# Minibinder design against a CopG family transcriptional regulator from the Parcubacteria group

Target sequence: MDKVHLATITILIKDRQSHAKDVNQLLTDNGHLIMARLGVNVQKSCVEHCTGLITIAVEATATEISRLTKELDDLYGIVAKSSVVTD

Starting binder sequence: GKVYPSYIYAEVRVVDDNPERILRKGRRILRILVRGIFRMLEETGISPELARAIKRRLTRFQKRFVRKLPPLLFKRSKGRVKIKIPDEELDQ

Predicted complex (target, then binder):
Amino acid sequence: MDKVHLATITILIKDRQSHAKDVNQLLTDNGHLIMARLGVNVQKSCVEHCTGLITIAVEATATEISRLTKELDDLYGIVAKSSVVTD
Amino acid sequence: GKVYPSYIYAEVRVVDDNPERILRKGRRILRILVRGIFRMLEETGISPELARAIKRRLTRFQKRFVRKLPPLLFKRSKGRVKIKIPDEELDQ
């Protein structure tokens, strides 16, 4: 029922110059769930429309994971997906 | 505009009293984060060229930093580790 899971939420930011602030605000607001993050900026010498990828590790209930994932995915220019770790 | 730098950044917090458990948990968390990105690459329609670039950088990150992460790094940080690796170091 209220089991806590270890999960990843991976966030694709299609234009991080325009949209990273909204993502960072949601992550700050949910920082109590987040135990780790990994960010990958892959385009060397990018000047505009730069793709950003962030994955976070959370310890949270299924409801909390789904809510945060949906809030992220609902942001303009953002794709978010979650996966519960089964190991 | 400005040229935006390329890098991998990681921040991991592990709460434990045992140095061996801190190292094990930290490595596991980093591997899980990398797997999360790999899964998303398969499930989104990003370009194959961008996907290959991401995979190369994450594979090198795993081999060079995650598998060889020294125990002292986690011990000195009391389980909190920040890693920032500029693109130049990943392209070797």

All structures and effects on binding described here are computed predictions, and none has been measured.

## 1. R39S and L50E

Binder Arg39, in helix 1, hydrogen-bonds to and lies against target Ser83, while binder Leu50, in helix 2, rests on target Val42 and Thr51. With both mutated, predicted affinity is higher, and this mutant becomes the working design.

Ser39 only grazes target Ser83, and Glu50 keeps the contact with target Val42 but not Thr51. These losses do not explain the gain, and neither mutation can be credited alone.

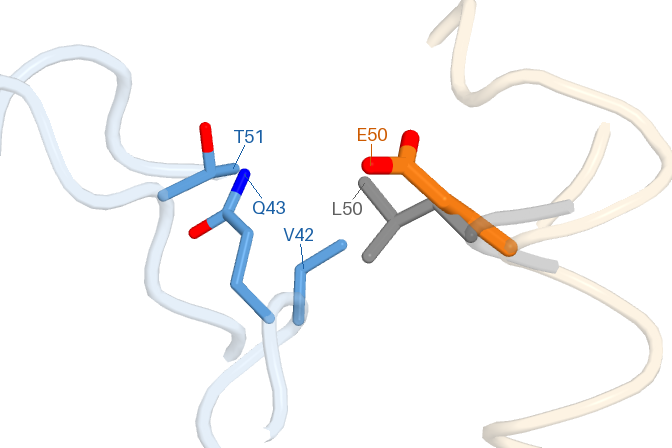
L50E beside target Val42, Gln43 and Thr51, with the old side chain in gray, the new one in orange and target residues in blue. Each close-up shows one of several predicted models, with close polar atoms joined by dashes; a bond that most other predictions lack is treated as absent in the text.

## 2. D91E

Binder Asp91, in helix 4, forms a salt bridge with target Lys44. Lengthening it to glutamate leaves predicted affinity about the same, so Asp91 stays. Glu91 makes the same bridge, probably because the flexible lysine can reach a carboxylate at either distance.

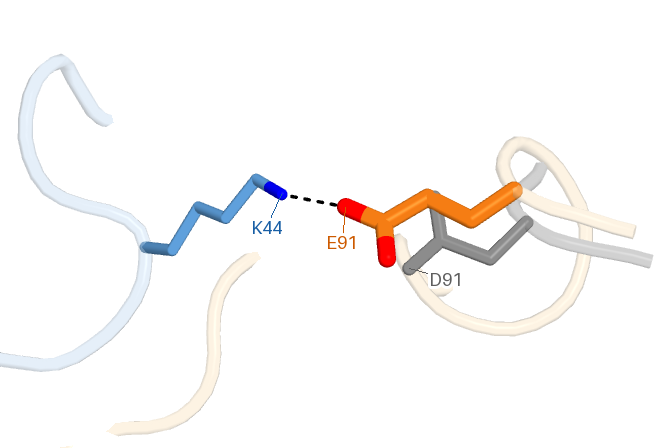
D91E beside target Lys44.

## 3. L33K and T44V

Both positions lie in binder helix 1. Leu33 sits against the target's strands at Ala36, Arg37, Leu38, Thr55, Ile56 and Ala57, and Thr44 touches target Leu12. The double mutant is far inferior by the score and is discarded.

Val44 still touches target Leu12. Lys33 hydrogen-bonds to the backbone of target Arg37 but loses Ile56 and Ala57, and binder Ala10, Leu41 and Ile54 also lose packing. Placing a charge in a snug, largely nonpolar site is a likely cost, although this mutant cannot separate the two mutations.

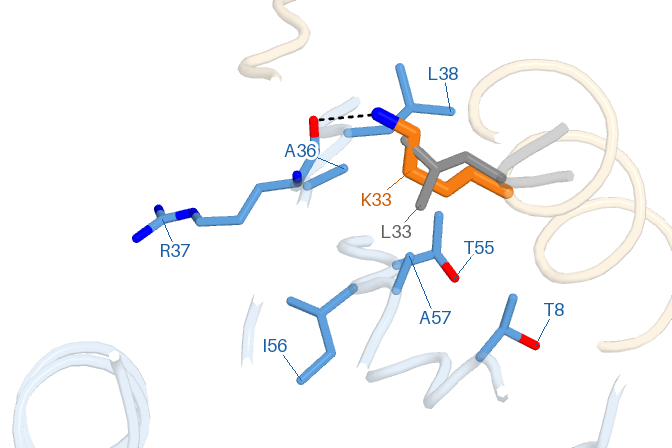
L33K among target Ala36, Arg37, Leu38, Thr55, Ile56 and Ala57.

## 4. Y9E

In binder strand 1, Tyr9 lies against target Arg37 and pairs its backbone with that of target Gly39. The mutant scores about level with the working design and is not kept. Glu9 gives up the Arg37 contact but retains the backbone hydrogen bond, which suggests that strand pairing matters more here than the aromatic ring.

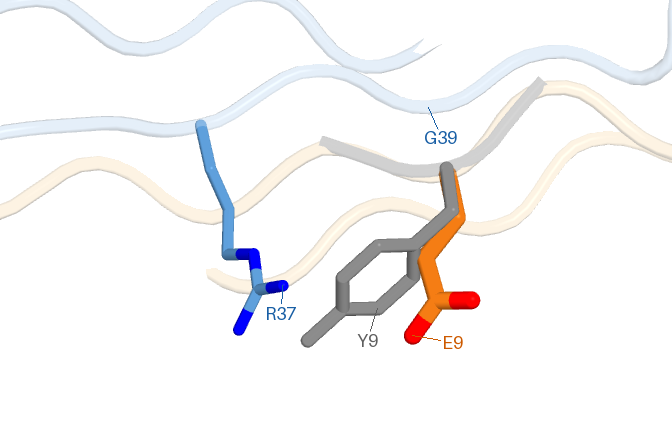
Y9E near target Arg37 and Gly39.

## 5. Y4P and S39R

Tyr4, in the binder's N-terminal loop, touches target Gln17, Val47 and Cys50 and shares a backbone hydrogen bond with Cys46. Binder Ser39 is only just in contact with target Ser83. Together the mutations make little difference to predicted affinity, and neither is adopted.

Pro4, which has no backbone NH, loses the hydrogen bond and merely brushes the target loop, while Arg39 regains its bond to target Ser83. Either both effects are small or they offset each other.

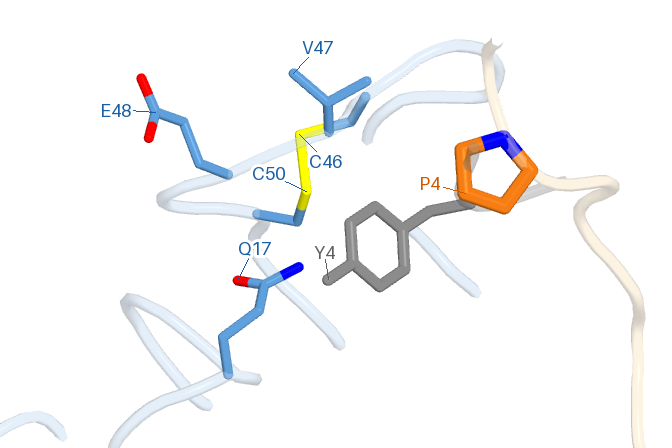
Y4P near target Gln17, Cys46, Val47 and Cys50.

## 6. L33Y

This mutation acts alone on binder Leu33, the helix 1 residue seated against target Ala36 to Leu38 and Thr55 to Ala57. Predicted affinity is far lower, and leucine is retained.

Tyr33 touches the same residues and adds hydrogen bonds to the backbone of target Ala36 and Arg37, while binder Ile54 loses contact with target Leu53. The large ring and its hydroxyl probably fit poorly in a space suited to leucine. As with lysine, new hydrogen bonds do not rescue a longer, more polar side chain.

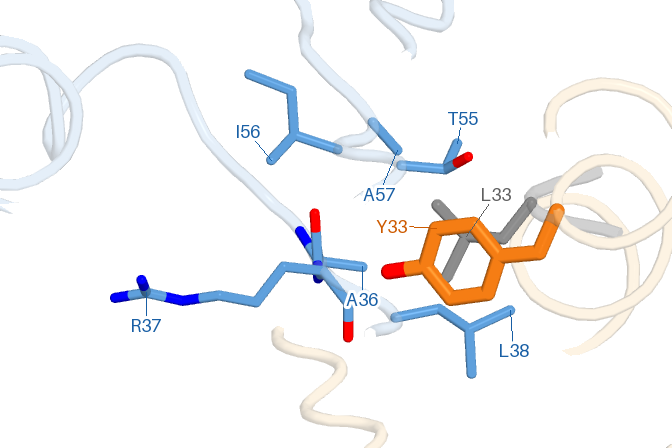
L33Y among target Ala36, Arg37, Leu38, Thr55, Ile56 and Ala57.

## 7. L72A

Binder Leu72, in helix 3, has no lasting contact with the target. Trimming it to alanine leaves the score essentially unchanged, and the working design stands. Ala72 also stays clear of the target, so the interface probably has little to gain or lose here.

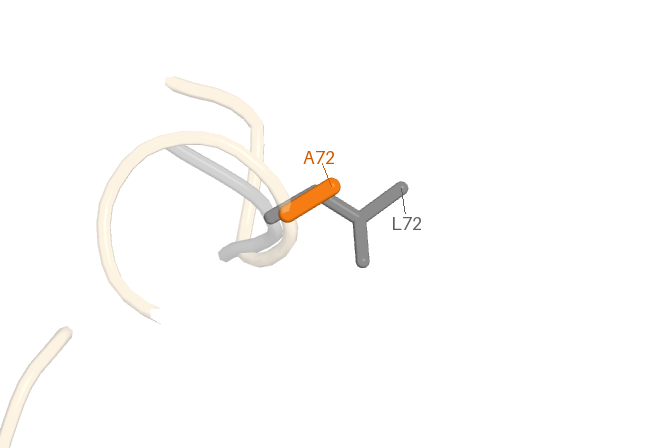
L72A, with no target residue close enough to be drawn.

## 8. E50M

Glu50, in binder helix 2, rests against target Val42. With methionine in its place, predicted affinity is similar, so Glu50 remains. Met50 touches both Val42 and Gln43 of the target, and binder Ile54 picks up target Val40. The position seems exposed enough to accept either a charged or a nonpolar side chain.

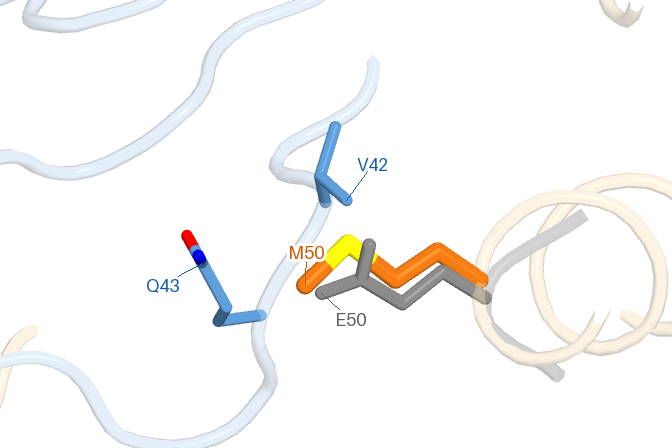
E50M beside target Val42 and Gln43.

## 9. Y4M

Binder Tyr4, which contacts target Gln17, Cys46, Val47 and Cys50, is now mutated alone. The score hardly moves, and the mutation is set aside. Met4 only skims target Arg16, Gln17 and Cys46 and lacks the backbone hydrogen bond, so the tyrosine's contacts appear to contribute little.

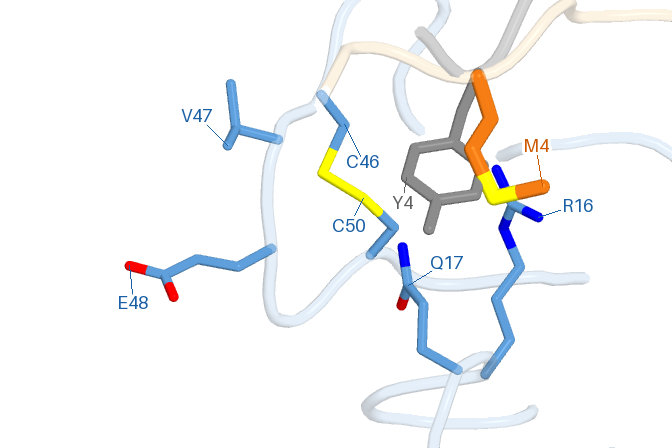
Y4M near target Arg16, Gln17, Cys46, Val47 and Cys50.

## 10. V3E and P5D

In the same binder loop, Val3 lightly touches target Cys46 and Val47, and Pro5 hydrogen-bonds through its backbone to target Asn41. The double mutant is comparable by the score and is not carried forward.

Glu3 makes no stable contact, while Asp5 keeps the bond to target Asn41. Binder Tyr4 loses its hold on target Cys46 and Val47, but binder Ser6 gains a hydrogen bond to the backbone of target Lys44. The loop seems able to trade one attachment for another.

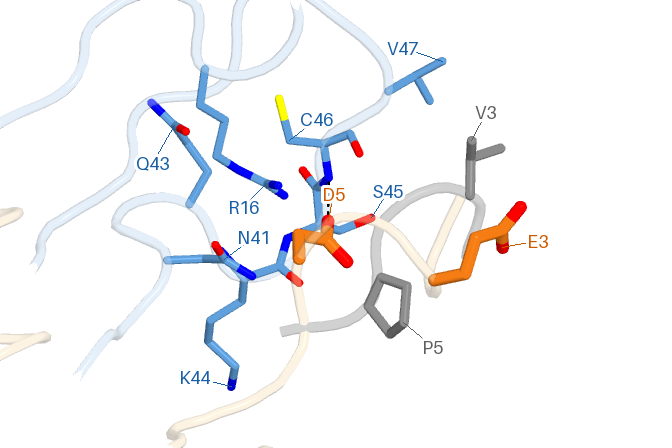
P5D and V3E near target Asn41, Lys44, Cys46 and Val47.

## 11. R28M

Arg28, in binder helix 1, forms a salt bridge with the target's C-terminal Asp87. Predicted affinity is little changed in the mutant, and Arg28 stays. Met28 has no persistent target contact. An ion pair with a chain end is probably worth little because water competes for both charges.

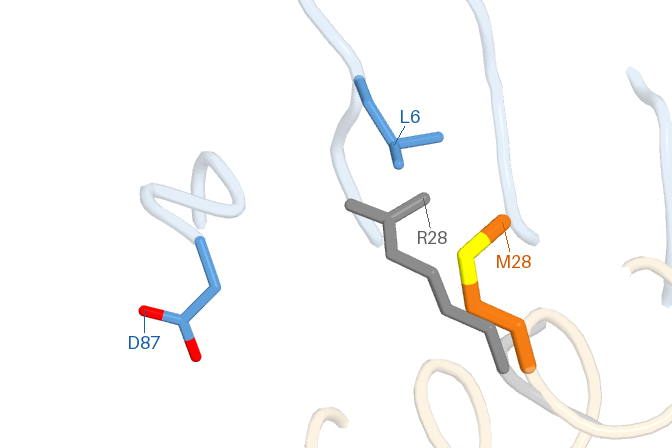
R28M near target Leu6 and Asp87.

## 12. Y4L

Leucine now replaces binder Tyr4, with its packing against target Gln17, Val47 and Cys50 and its backbone bond to Cys46. The mutant scores about the same, and the working design is unchanged. Leu4 makes only glancing contact with target Lys44, Cys46 and Val47. Like methionine, it suggests that this position does not need an aromatic ring.

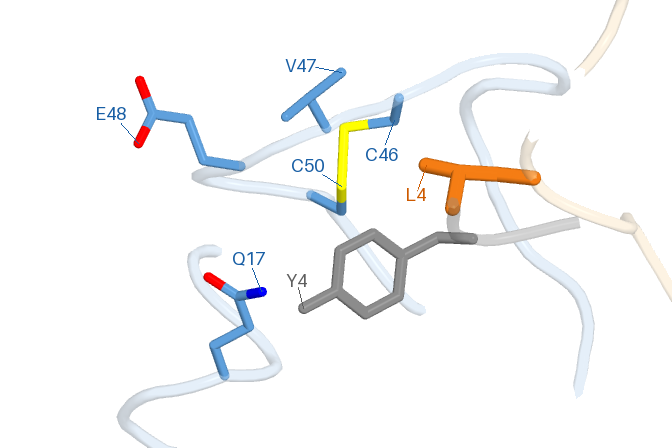
Y4L near target Gln17, Cys46, Val47 and Cys50.

## 13. M40S and D91E

Met40, in binder helix 1, spans target Thr10, Lys81 and Ser83, while binder Asp91 pairs with target Lys44. Mutating both has no clear effect on predicted affinity, so neither mutation is kept.

Ser40 reaches only target Thr10, Glu91 now just brushes target Lys44, and binder Arg57 loses its bond to the backbone of target Val42. Since D91E alone is neutral, the methionine's long reach is probably dispensable.

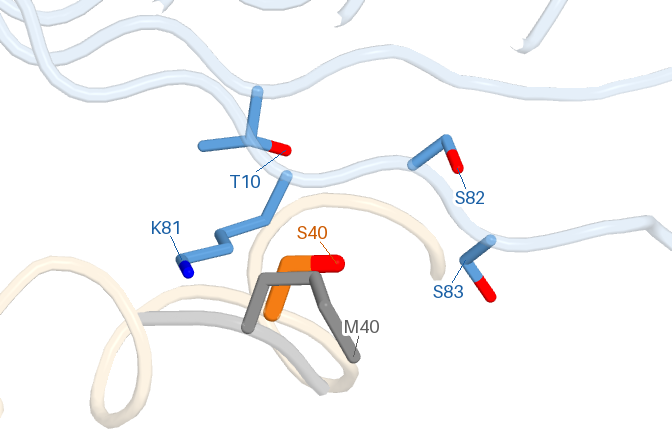
M40S near target Thr10, Lys81, Ser82 and Ser83.

## 14. I8V

Ile8, in binder strand 1, lies against target Leu38 and Val40. The valine mutant is on a par with the working design and is not adopted. Val8 only lightly touches target Gly39 and Val40. Binder Leu41 and Ile54 lose target Leu53 and binder Tyr4 loses its backbone bond, while binder Glu43 gains a salt bridge with target Lys81. These shifts may roughly balance.

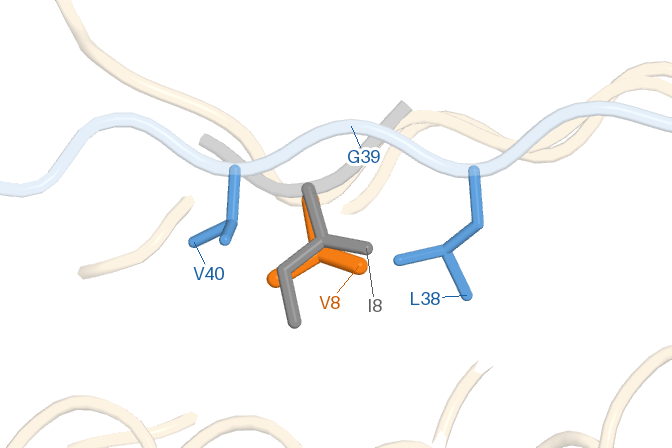
I8V beside target Leu38, Gly39 and Val40.

## 15. I37T

Ile37, in binder helix 1, rests on Leu53 and Thr55 of a target strand. Threonine here is superior by the score, and the mutant becomes the working design, carrying R39S and L50E with it.

Thr37 gives up target Leu53 and hydrogen-bonds to target Thr55. It keeps isoleucine's branched shape while offering the target's hydroxyl a polar partner, which plausibly accounts for the gain. Other shifts may contribute: binder Ser6 gains a backbone bond with target Lys44, and binder Leu58 takes over from Ala10 and Phe61 against target Leu38.

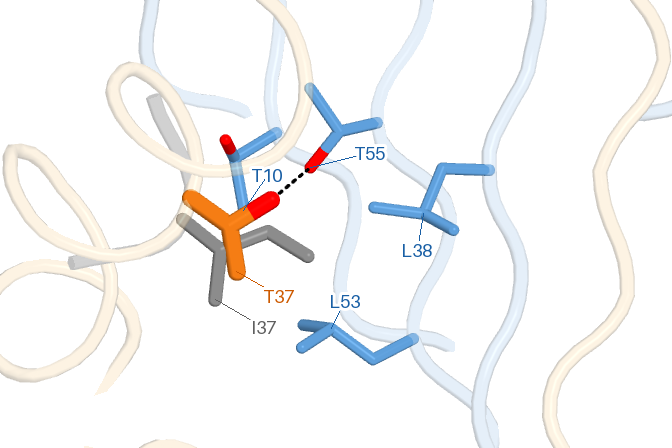
I37T among target Thr10, Leu38, Leu53 and Thr55.

## 16. I8V and R80F

In the new working design, binder Ile8 is only loosely in touch with target Leu38, Gly39 and Val40, and Arg80, in binder strand 2, makes no regular target contact. Predicted affinity stays about level, and both mutations are dropped.

Val8 settles against target Val40, and Phe80 remains off the interface. Binder Phe61 regains target Leu38, while binder Pro5 loses its bond to target Asn41. Either branched nonpolar residue seems adequate at position 8.

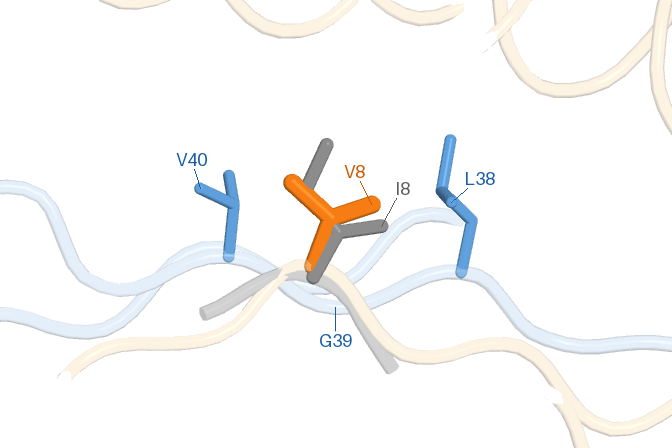
I8V beside target Leu38, Gly39 and Val40.

## 17. Y9E

Binder Tyr9 now engages the target only through its backbone bond with Gly39. The score is again much the same with glutamate, so tyrosine stays. Glu9 preserves that bond, although binder Leu58 loses target Leu38. No salt bridge to the nearby target Arg37 appears, which may be why the added charge brings no benefit.

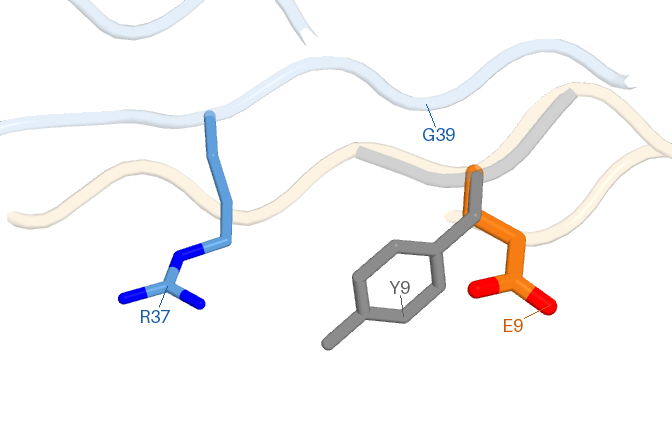
Y9E near target Arg37 and Gly39.

## 18. K84R

Lys84, in binder strand 2, has no sustained contact with the target. Exchanging it for arginine leaves predicted affinity nearly where it was, and the mutation is not kept. Binder Arg57 loses its bond to the backbone of target Val42, but Arg84 itself stays off the interface with the same charge, which probably explains the neutral result.

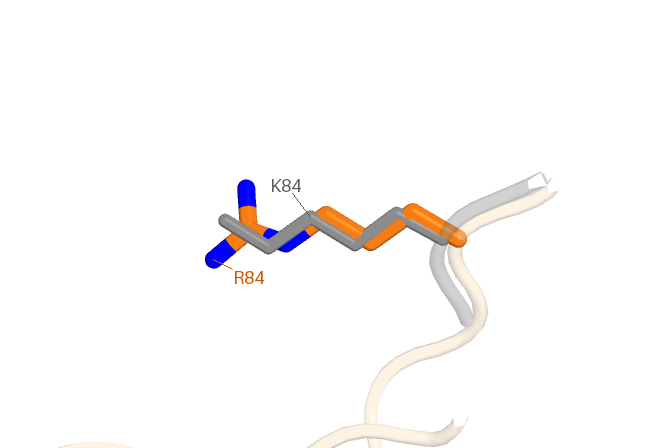
K84R, with no target residue close enough to be drawn.

## The best design and what the target favors

The best design is mutant 15, which carries I37T, R39S and L50E. Its predicted affinity is far higher than that of the starting design, and its interface is modelled with confidence.

Final binder sequence: GKVYPSYIYAEVRVVDDNPERILRKGRRILRILVRGTFSMLEETGISPEEARAIKRRLTRFQKRFVRKLPPLLFKRSKGRVKIKIPDEELDQ

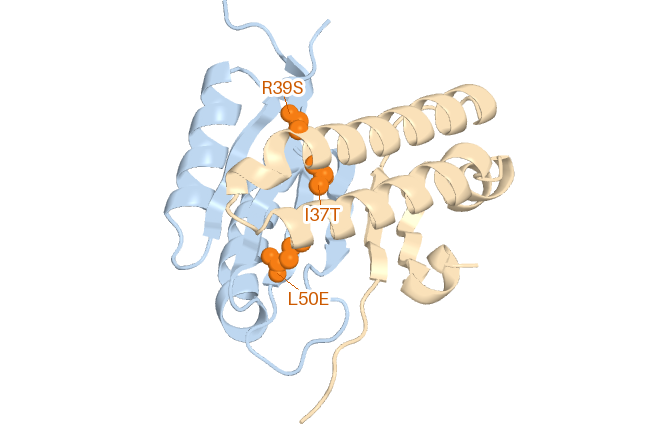
The whole final complex, with the target in pale blue, the binder in pale orange and the side chains that differ from the start as orange spheres.

The predictions favor a binder that pairs a strand with the target's strand and lays helices over the adjoining surface. Binder Tyr9, Glu11 and Arg13 make backbone hydrogen bonds to target Gly39, Arg37 and Met35. This pairing tolerates a different side chain at position 9, and position 8 accepts isoleucine or valine.

The clearest side-chain preferences lie in helix 1. Position 33 favors leucine, compact and nonpolar, against target Ala36 to Leu38 and Thr55 to Ala57. Position 37 favors threonine, whose small polar side chain can bond to target Thr55. Around them, binder Ile29 covers target Met35, Leu41 and Ile54 meet target Leu53, and Leu58 meets target Leu38, though these nonpolar residues remain untested by mutation. Ser39 and Glu50 are favored as a pair, without evidence that either is specifically required.

The predictions offer little reward for mutating the N-terminal loop, the peripheral salt bridges or residues away from the target. Above all, they argue against bulky or charged side chains at position 33, even ones that add hydrogen bonds.